Student: The target is flagellar assembly factor FliW from Burkholderiales: MSLAQPESVTTSALAQVGTAPSNAMEVATRFGLLPVGQNQIWTVSSPLPGFETLQRFVLIGVQTERPFLWLQSIDDAGVSFLLAPAAHFGLRYARIDAQSLPMVMVLLPTQSGQPLRAHGQAPLVFDAQLGQFEQHIVEASEVEGDGVFAPLTEVLVPPGLMSRLLVLNPQ

The starting minibinder is: MNYENYSFEELAEEIYDIIEKIKSDDLDSEEKLKLYFTAIVLYFQAFYKAAESGNEEYYDILLEIFQLLQQ

The two are predicted to dock like this:
């Protein structure tokens, strides 16, 4: 995911993949098994609407200067969500602290001519200290911005997220 | 590899090449996952290029690529 200060964000070659600690578990993905360390497992603090049985996830990132993260379910290999910081979609929230750097689910276009958009009324907030995240369902009046992708040059990362992120470095 | 200066067409060609590699089944899980993730990054870079250009044909190509990446 595009990642911001206050932390310096660096990409390391094959970081943590294949070198996971002895308590690593294997997570099934559409491409097979991926070793995930215990500290890289995120839990959702309340059920996601439509996906209420899914509790455990891993965040996967490549090229930290482009802030897209893949939220892969551990409980169902066929379920994943593409996330980006809300700021890359021009979104701001009256009741969510901007310093928490809320993330949004990216909506890929299903028809020609559609721009890249985000689901602006359902931001996700990650708590790296607890290894938990929560989806907030907000009213349209509490959201500023149209949720249309606009390139940003800054790297934005929720605080502490890098310590719990599975980073793949493209070769 | 710095894709910032690639044209939309160069990005799309790279994505199609990656999709073919993933389908070959000659690669292990980690290699496929890395390639798939690279293709996703290129896909979003291609959206940057499409948005800059205003060329609506680019969005047709992006839709095709998305459908291929979902297979």
């Amino acid at each position: 995911m595009s990642l911001a200060q206050p932390e310096s964000v660096t990409t390391s070659a094959l970081a943590q993949v294949g070198t996971a600690p002895s308590n690593a578990m294997e997570v099934a993905t559409r491409f097979g098994l991926l070793p995930v360390g215990q500290n890289q497992i995120w839990t959702v603090s309340s059920p996601l609407p439509g996906f209420e049985t899914l509790q455990r996830f891993v965040l996967i990132g490549v090229q930290t200067e482009r802030p897209f993260l893949w939220l892969q379910s551990i409980d169902d290999a066929g379920v994943s969500f593409l996330l980006a910081p809300a700021a890359h979609f021009g979104l701001r929230y009256a009741r969510i602290d901007a310093q928490s750097l809320p993330m949004v689910m990216v909506l890929l276009p299903t028809q020609s001519g559609q721009p890249l958009r985000a689901h602006g009324q359902a931001p996700l907030v990650f708590d790296a200290q607890l290894g938990q995240f929560e989806q907030h369902i907000v009213e349209a009046s509490e959201v500023e911005g149209d949720g249309v992708f606009a390139p940003l040059t800054e790297v934005l990362v929720p605080p502490g997220l890098m310590s719990r992120l599975l980073v793949l470095n493209p070769q | 590899m710095n894709y910032e200066n690639y044209s939309f067409e160069e990005l799309a060609e790279e994505i199609y090449d990656i999709i073919e590699k993933i389908k070959s089944d000659d690669l292990d899980s980690e290699e496929k996952l890395k390639l798939y993730f690279t293709a996703i990054v290129l896909y979003f870079q291609a959206f940057y290029k499409a948005a800059e250009s205003g060329n609506e044909e680019y969005y047709d190509i992006l839709l095709e690529i998305f459908q291929l990446l979902q297979q």

How does it sit on FliW?

Tutor: It has no reliably predicted placement. All structures and binding outcomes here are computational estimates, not measurements.

Student: The first variant changes binder tyrosine 48 to leucine in helix 2, with no established contacts beforehand. Does it bind more tightly?

Tutor: Yes, it is predicted to, and it becomes the current lead. Leu48 rests against target Phe149 and Pro151, a nonpolar patch that plausibly suits leucine.

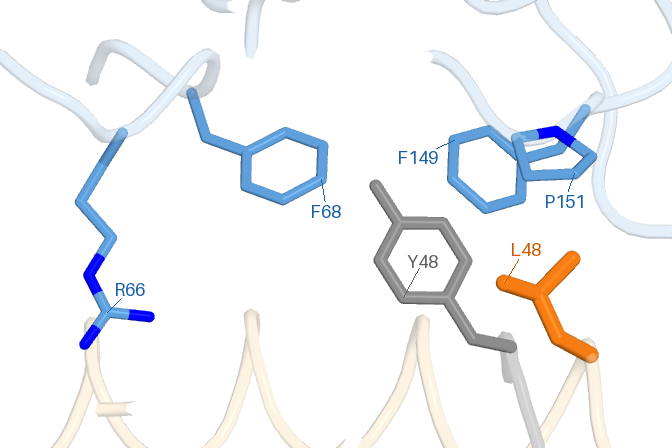
Tyrosine 48 to leucine near target Phe149 and Pro151, with the old side chain gray, the new one orange and target residues blue. Throughout, dashed lines are the polar contacts of just the one model drawn; a bond that most other predictions lack is treated as absent in the text.

Student: Is it deleterious to return leucine 48 to tyrosine on that patch and change asparagine 55 to aspartate, in a loop without lasting target contact?

Tutor: No, it is predicted to be neutral, so the lead stays. Tyr48 covers the same patch and Asp55 remains unengaged, though binder Lys34 loses a hydrogen bond to target Asn169. Either residue apparently fits position 48, so contacts don't explain the earlier gain.

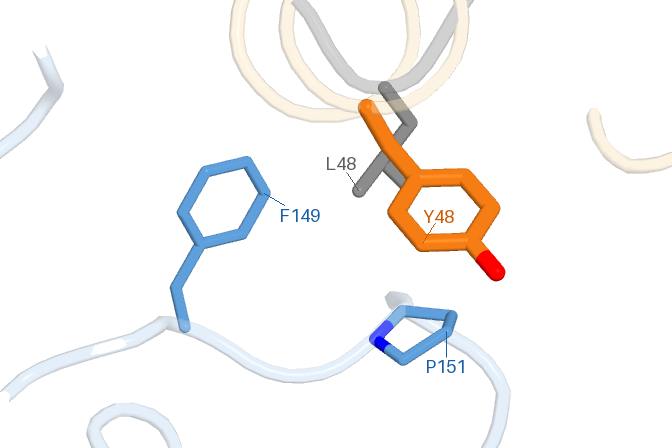
Leucine 48 to tyrosine beside target Phe149 and Pro151.

Student: In helix 3, Tyr59 meets target Gly113, while Gln70 grazes target Arg30 and Leu108. What should I expect from tyrosine 59 to leucine with glutamine 70 to methionine?

Tutor: Expect diminished binding; the lead is kept. The variant has no dependable placement. Losing the tyrosine ring may matter, but either mutation could be responsible.

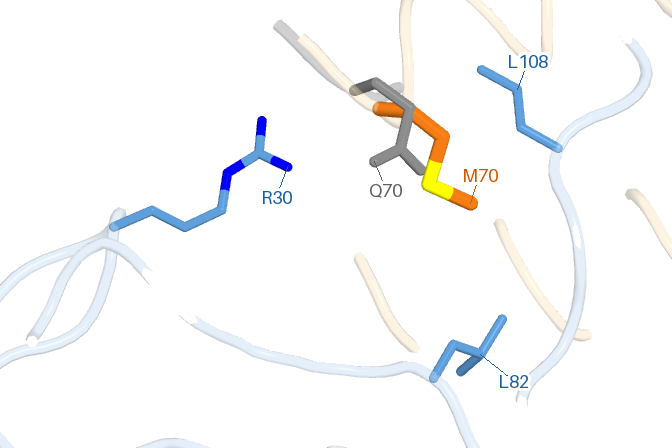
Glutamine 70 to methionine, overlaid on the earlier pose, near target Arg30 and Leu108.

Student: In helix 2, Leu33 touches target Phe31, Leu34, Ile60 and Leu168, and Tyr36 touches target Phe31 and Trp70. Is the binder improved by leucine 33 to phenylalanine with tyrosine 36 to phenylalanine?

Tutor: It appears so, by a large predicted margin, and both carry forward. Phe33 additionally reaches target Thr29 and Trp70, while Phe36 keeps the same partners. The larger residue at 33 may fill this hydrophobic site better, though neither mutation is isolated.

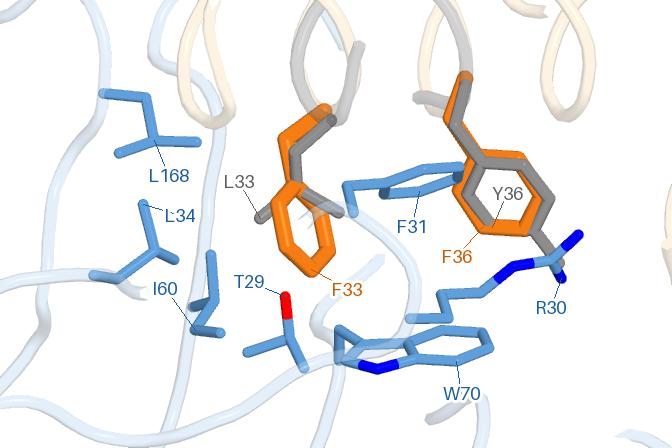
Leucine 33 and tyrosine 36 to phenylalanine, with target Phe31, Ile60 and Trp70.

Student: Along that helix, Phe37 contacts target Gly61, Val62, Phe68, Leu69 and Trp70; Phe47 contacts target Pro109, Pro115 and Leu116. Does phenylalanine 37 to leucine with phenylalanine 47 to tyrosine tighten binding?

Tutor: Yes, modelled binding is tighter, giving a new lead. Leu37 lies against target Ile60, Gly61, Val62 and Trp70. Tyr47 meets target Leu116 and Phe149 and hydrogen-bonds to the Leu116 backbone. That bond may offset lost packing on target Phe68.

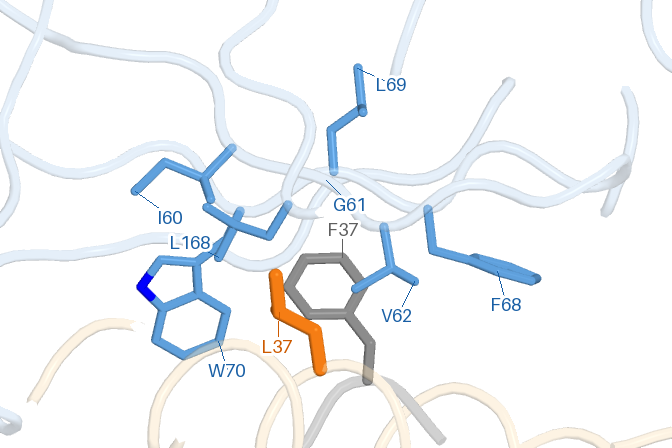
Phenylalanine 37 to leucine near target Val62, Phe68 and Trp70.

Student: Nearby, Tyr43 brushes target Pro109, and Phe44 nestles among target Phe68, Leu82, Val106, Leu116 and Phe149. Is tyrosine 43 to arginine with phenylalanine 44 to arginine deleterious?

Tutor: Yes, severely so in the prediction, and both are dropped. No reliable pose remains. Burying charge in the oily site around position 44 is a likely cause, although Arg43 may contribute.

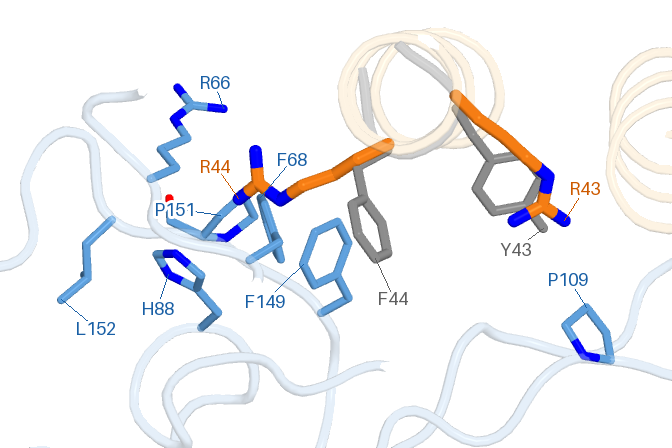
Tyrosine 43 and phenylalanine 44 to arginine, overlaid on the earlier pose, near target Phe68, Pro109 and Phe149.

Student: Also in helix 2, Lys34 touches target Asn169 and hydrogen-bonds to its backbone; Val41 and Gln45 skim target Val62 and Arg66, respectively. What is the expected effect of lysine 34 to valine, valine 41 to glycine and glutamine 45 to aspartate?

Tutor: They are expected to enhance binding, and all join the lead. Val34 packs against target Val62, Leu168 and Pro170, Gly41 lightly touches target Arg66 and Phe68, and Asp45 forms a salt bridge with that arginine. Binder Leu37 and Ile40 also reach target Phe68. Nonpolar packing, extra room and charge pairing could each help.

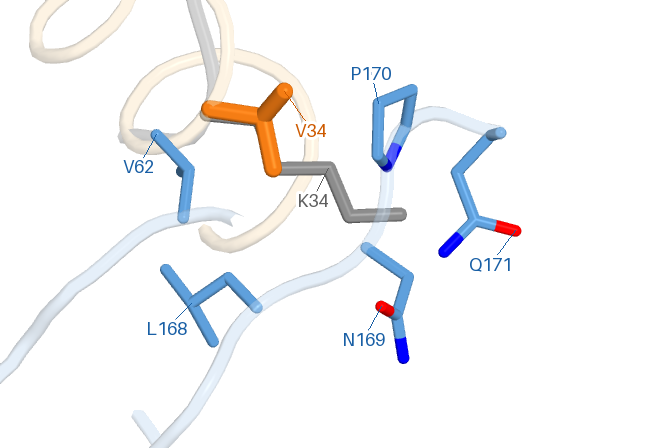
Lysine 34 to valine near target Val62, Leu168, Asn169 and Pro170.

Student: Binder Phe33 occupies its hydrophobic site, and Tyr59 meets target Ser112 and Gly113. Is phenylalanine 33 to tyrosine with tyrosine 59 to leucine an improvement?

Tutor: It appears not; predicted binding worsens, and the lead stands. Tyr33 keeps its neighbors and hydrogen-bonds to target Gln72, but target Ser112 loses both its contact with position 59 and its hydrogen bond to binder Asp60's backbone. Both variants containing Leu59 fare worse, which casts suspicion on it without isolating it.

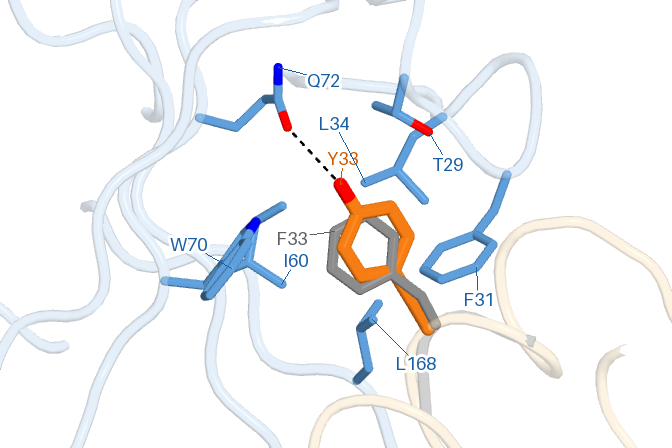
Phenylalanine 33 to tyrosine near target Phe31, Trp70 and Gln72.

Student: In helix 2, Glu30 touches target Leu168, Phe36 meets target Phe31 and Trp70, and Asp45 pairs with target Arg66. Do glutamate 30 to isoleucine, phenylalanine 36 to alanine and aspartate 45 to glutamine tighten binding?

Tutor: No; computed binding is far weaker, so none is kept. Ile30 only grazes target Leu34 and Leu168, Ala36 loses target Trp70, and the salt bridge disappears. These losses probably add up.

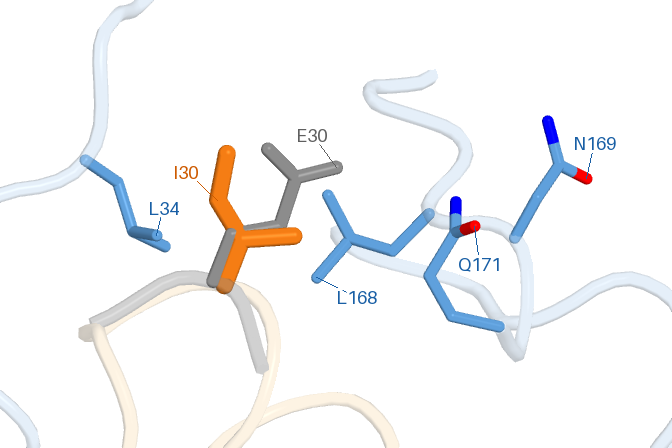
Glutamate 30 to isoleucine near target Leu34 and Leu168.

Student: Phe44 now contacts target Phe68, Leu82, Leu116 and Phe149. Is phenylalanine 44 to isoleucine alone deleterious?

Tutor: Yes, it is predicted to be, so Phe44 stays. Ile44 retains only target Phe68 and Phe149, and neighboring binder residues lose packing too. Hydrophobicity alone seems insufficient without the ring's reach.

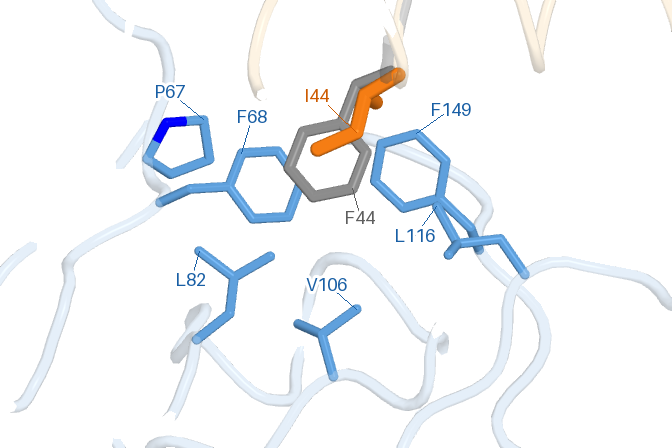
Phenylalanine 44 to isoleucine among target Phe68, Leu82, Leu116 and Phe149.

Student: Phe36 rests on target Phe31 and Trp70, and Phe66, in helix 3, on target Leu108. What is expected from phenylalanine 36 to glutamine with phenylalanine 66 to serine?

Tutor: Essentially no effect on binding is expected, and the lead is unchanged. Both replacements keep those partners, while backbone hydrogen bonds appear from binder Tyr59 and Gln70 to target Ser112 and Arg30, respectively. The rings may be dispensable, or these gains may compensate.

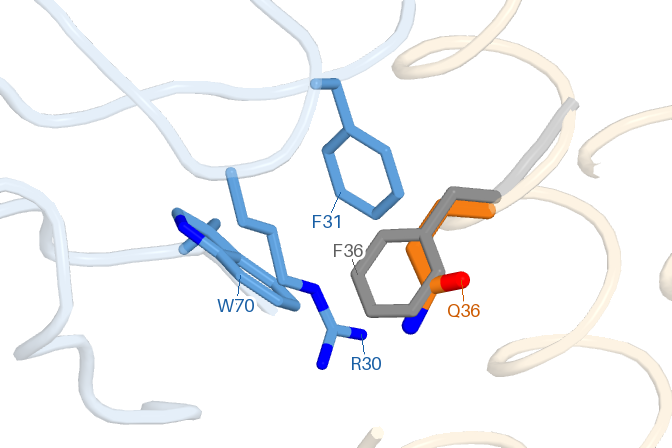
Phenylalanine 36 to glutamine near target Arg30, Phe31 and Trp70.

Student: Phe33 fills its usual site, Ile40 in helix 2 touches target Phe68 and Leu82, and terminal Gln71 brushes target Arg30. Do phenylalanine 33 to arginine, isoleucine 40 to leucine and glutamine 71 to tyrosine improve the binder?

Tutor: It appears not; predicted binding worsens greatly, and they are discarded. The placement becomes uncertain. Charge in the hydrophobic site at 33 is a plausible cause, but the other mutations cannot be cleared.

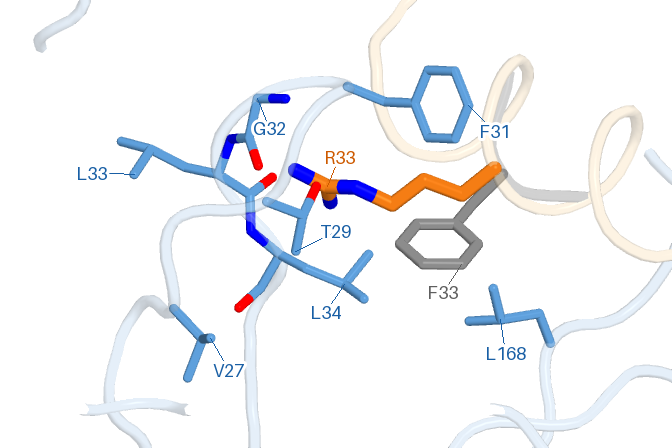
Phenylalanine 33 to arginine, overlaid on the earlier pose, near target Thr29, Phe31 and Leu34.

Student: Tyr43 now leans on target Leu116, and the backbone of Leu69, in helix 3, hydrogen-bonds to target Arg30. Does tyrosine 43 to valine with leucine 69 to asparagine give tighter binding?

Tutor: No; modelled binding is weaker, so the lead holds. Asn69 preserves the backbone bond, but Val43 loses steady contact. Hydrogen bonds from binder Tyr47 to target Leu116 and from binder Asp60's backbone to target Ser112 also vanish, despite new packing by helix 3. Valine may be too short to support this region.

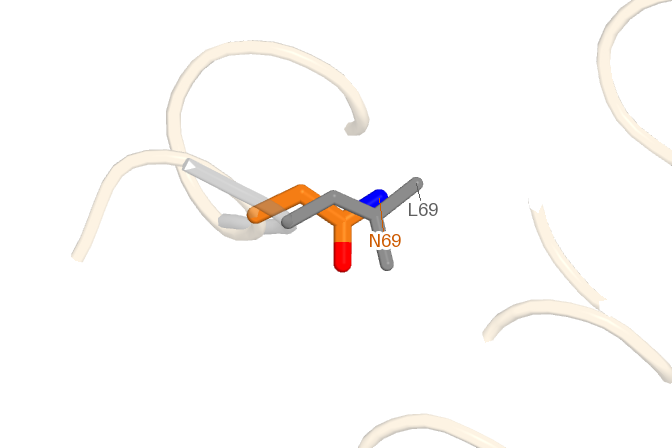
Leucine 69 to asparagine, with no target residue close enough to draw.

Student: Leu37 contacts target Gly61, Val62, Phe68 and Trp70; Phe66 meets target Leu108; Gln70 skims target Arg30 and Leu108. Is combining leucine 37 to phenylalanine, phenylalanine 66 to valine and glutamine 70 to asparagine deleterious?

Tutor: No; it is predicted to be advantageous and becomes the current lead. Phe37 adds target Ile60 and Leu69, while Val66 and Asn70 keep the earlier partners. The ring may cover these strands better. Leu37 also belonged to an improved variant, however, so accompanying mutations could explain either gain.

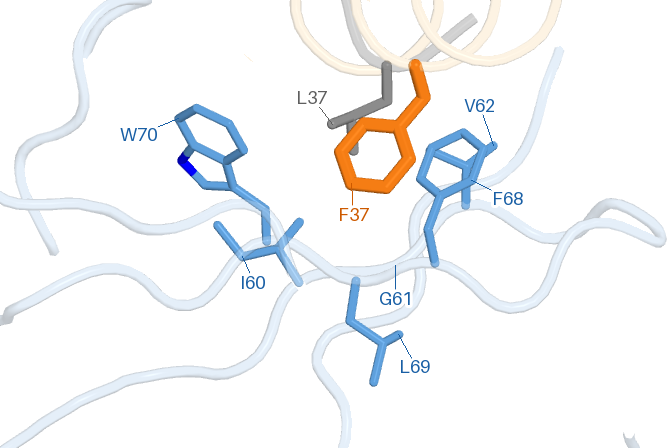
Leucine 37 to phenylalanine near target Ile60, Val62, Leu69 and Trp70.

Student: Lys32, in helix 2, lies against target Phe31. What is the expected effect of lysine 32 to arginine?

Tutor: No appreciable change is expected, so Lys32 remains. Arg32 makes the same contact, probably because both long side chains can lie along a ring. A new hydrogen bond from binder Glu30 to target Asn169's backbone brings no evident benefit.

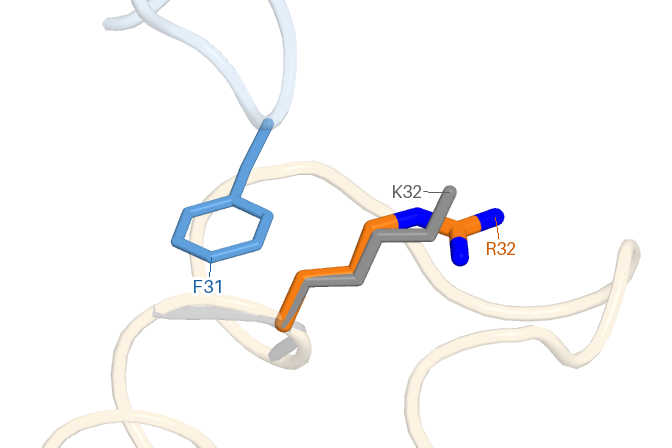
Lysine 32 to arginine beside target Phe31.

Student: Which design is best overall?

Tutor: The lead carrying Phe37, Val66 and Asn70 has a confidently modelled interface and far better predicted binding than the start. Its sequence is: MNYENYSFEELAEEIYDIIEKIKSDDLDSEEKFVLFFTAIGLYFDAYLKAAESGNEEYYDILLEIVQLLNQ

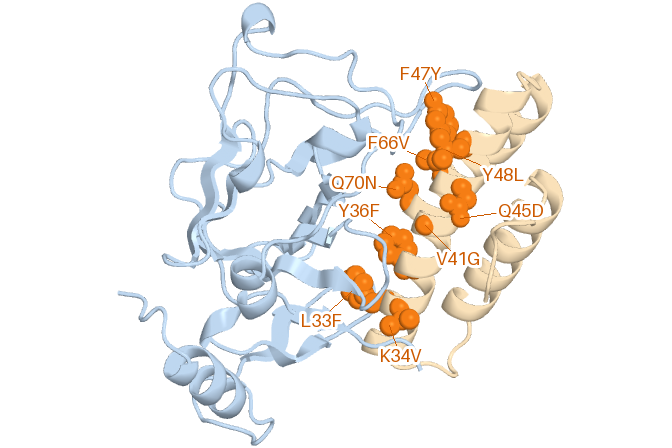
The whole final complex, with the target pale blue, the binder pale orange and side chains differing from the start as orange spheres.

Student: What does FliW want from a binder?

Tutor: The predictions favor a largely hydrophobic helix 2 with broad rings: Phe33 against target Phe31, Ile60 and Trp70, Phe37 across the neighboring strands, and Phe44 among target Phe68, Leu116 and Phe149. Of these, only Phe44 is supported by an isolated mutation, and leucine also serves at 37. Nonpolar Val34 and Leu48 extend this face, with tyrosine tolerated at 48.

Around that core, they favor Tyr47 bonding to the target's Leu116 backbone, and small Gly41 with acidic Asp45 beside target Arg66. Binder positions 32, 36 and 66 appear more permissive. The predictions argue against shrinking Phe44 and, less certainly because mutations came together, against arginine at 33 or 44, shortening Tyr43 or Tyr59, and giving up the salt bridge.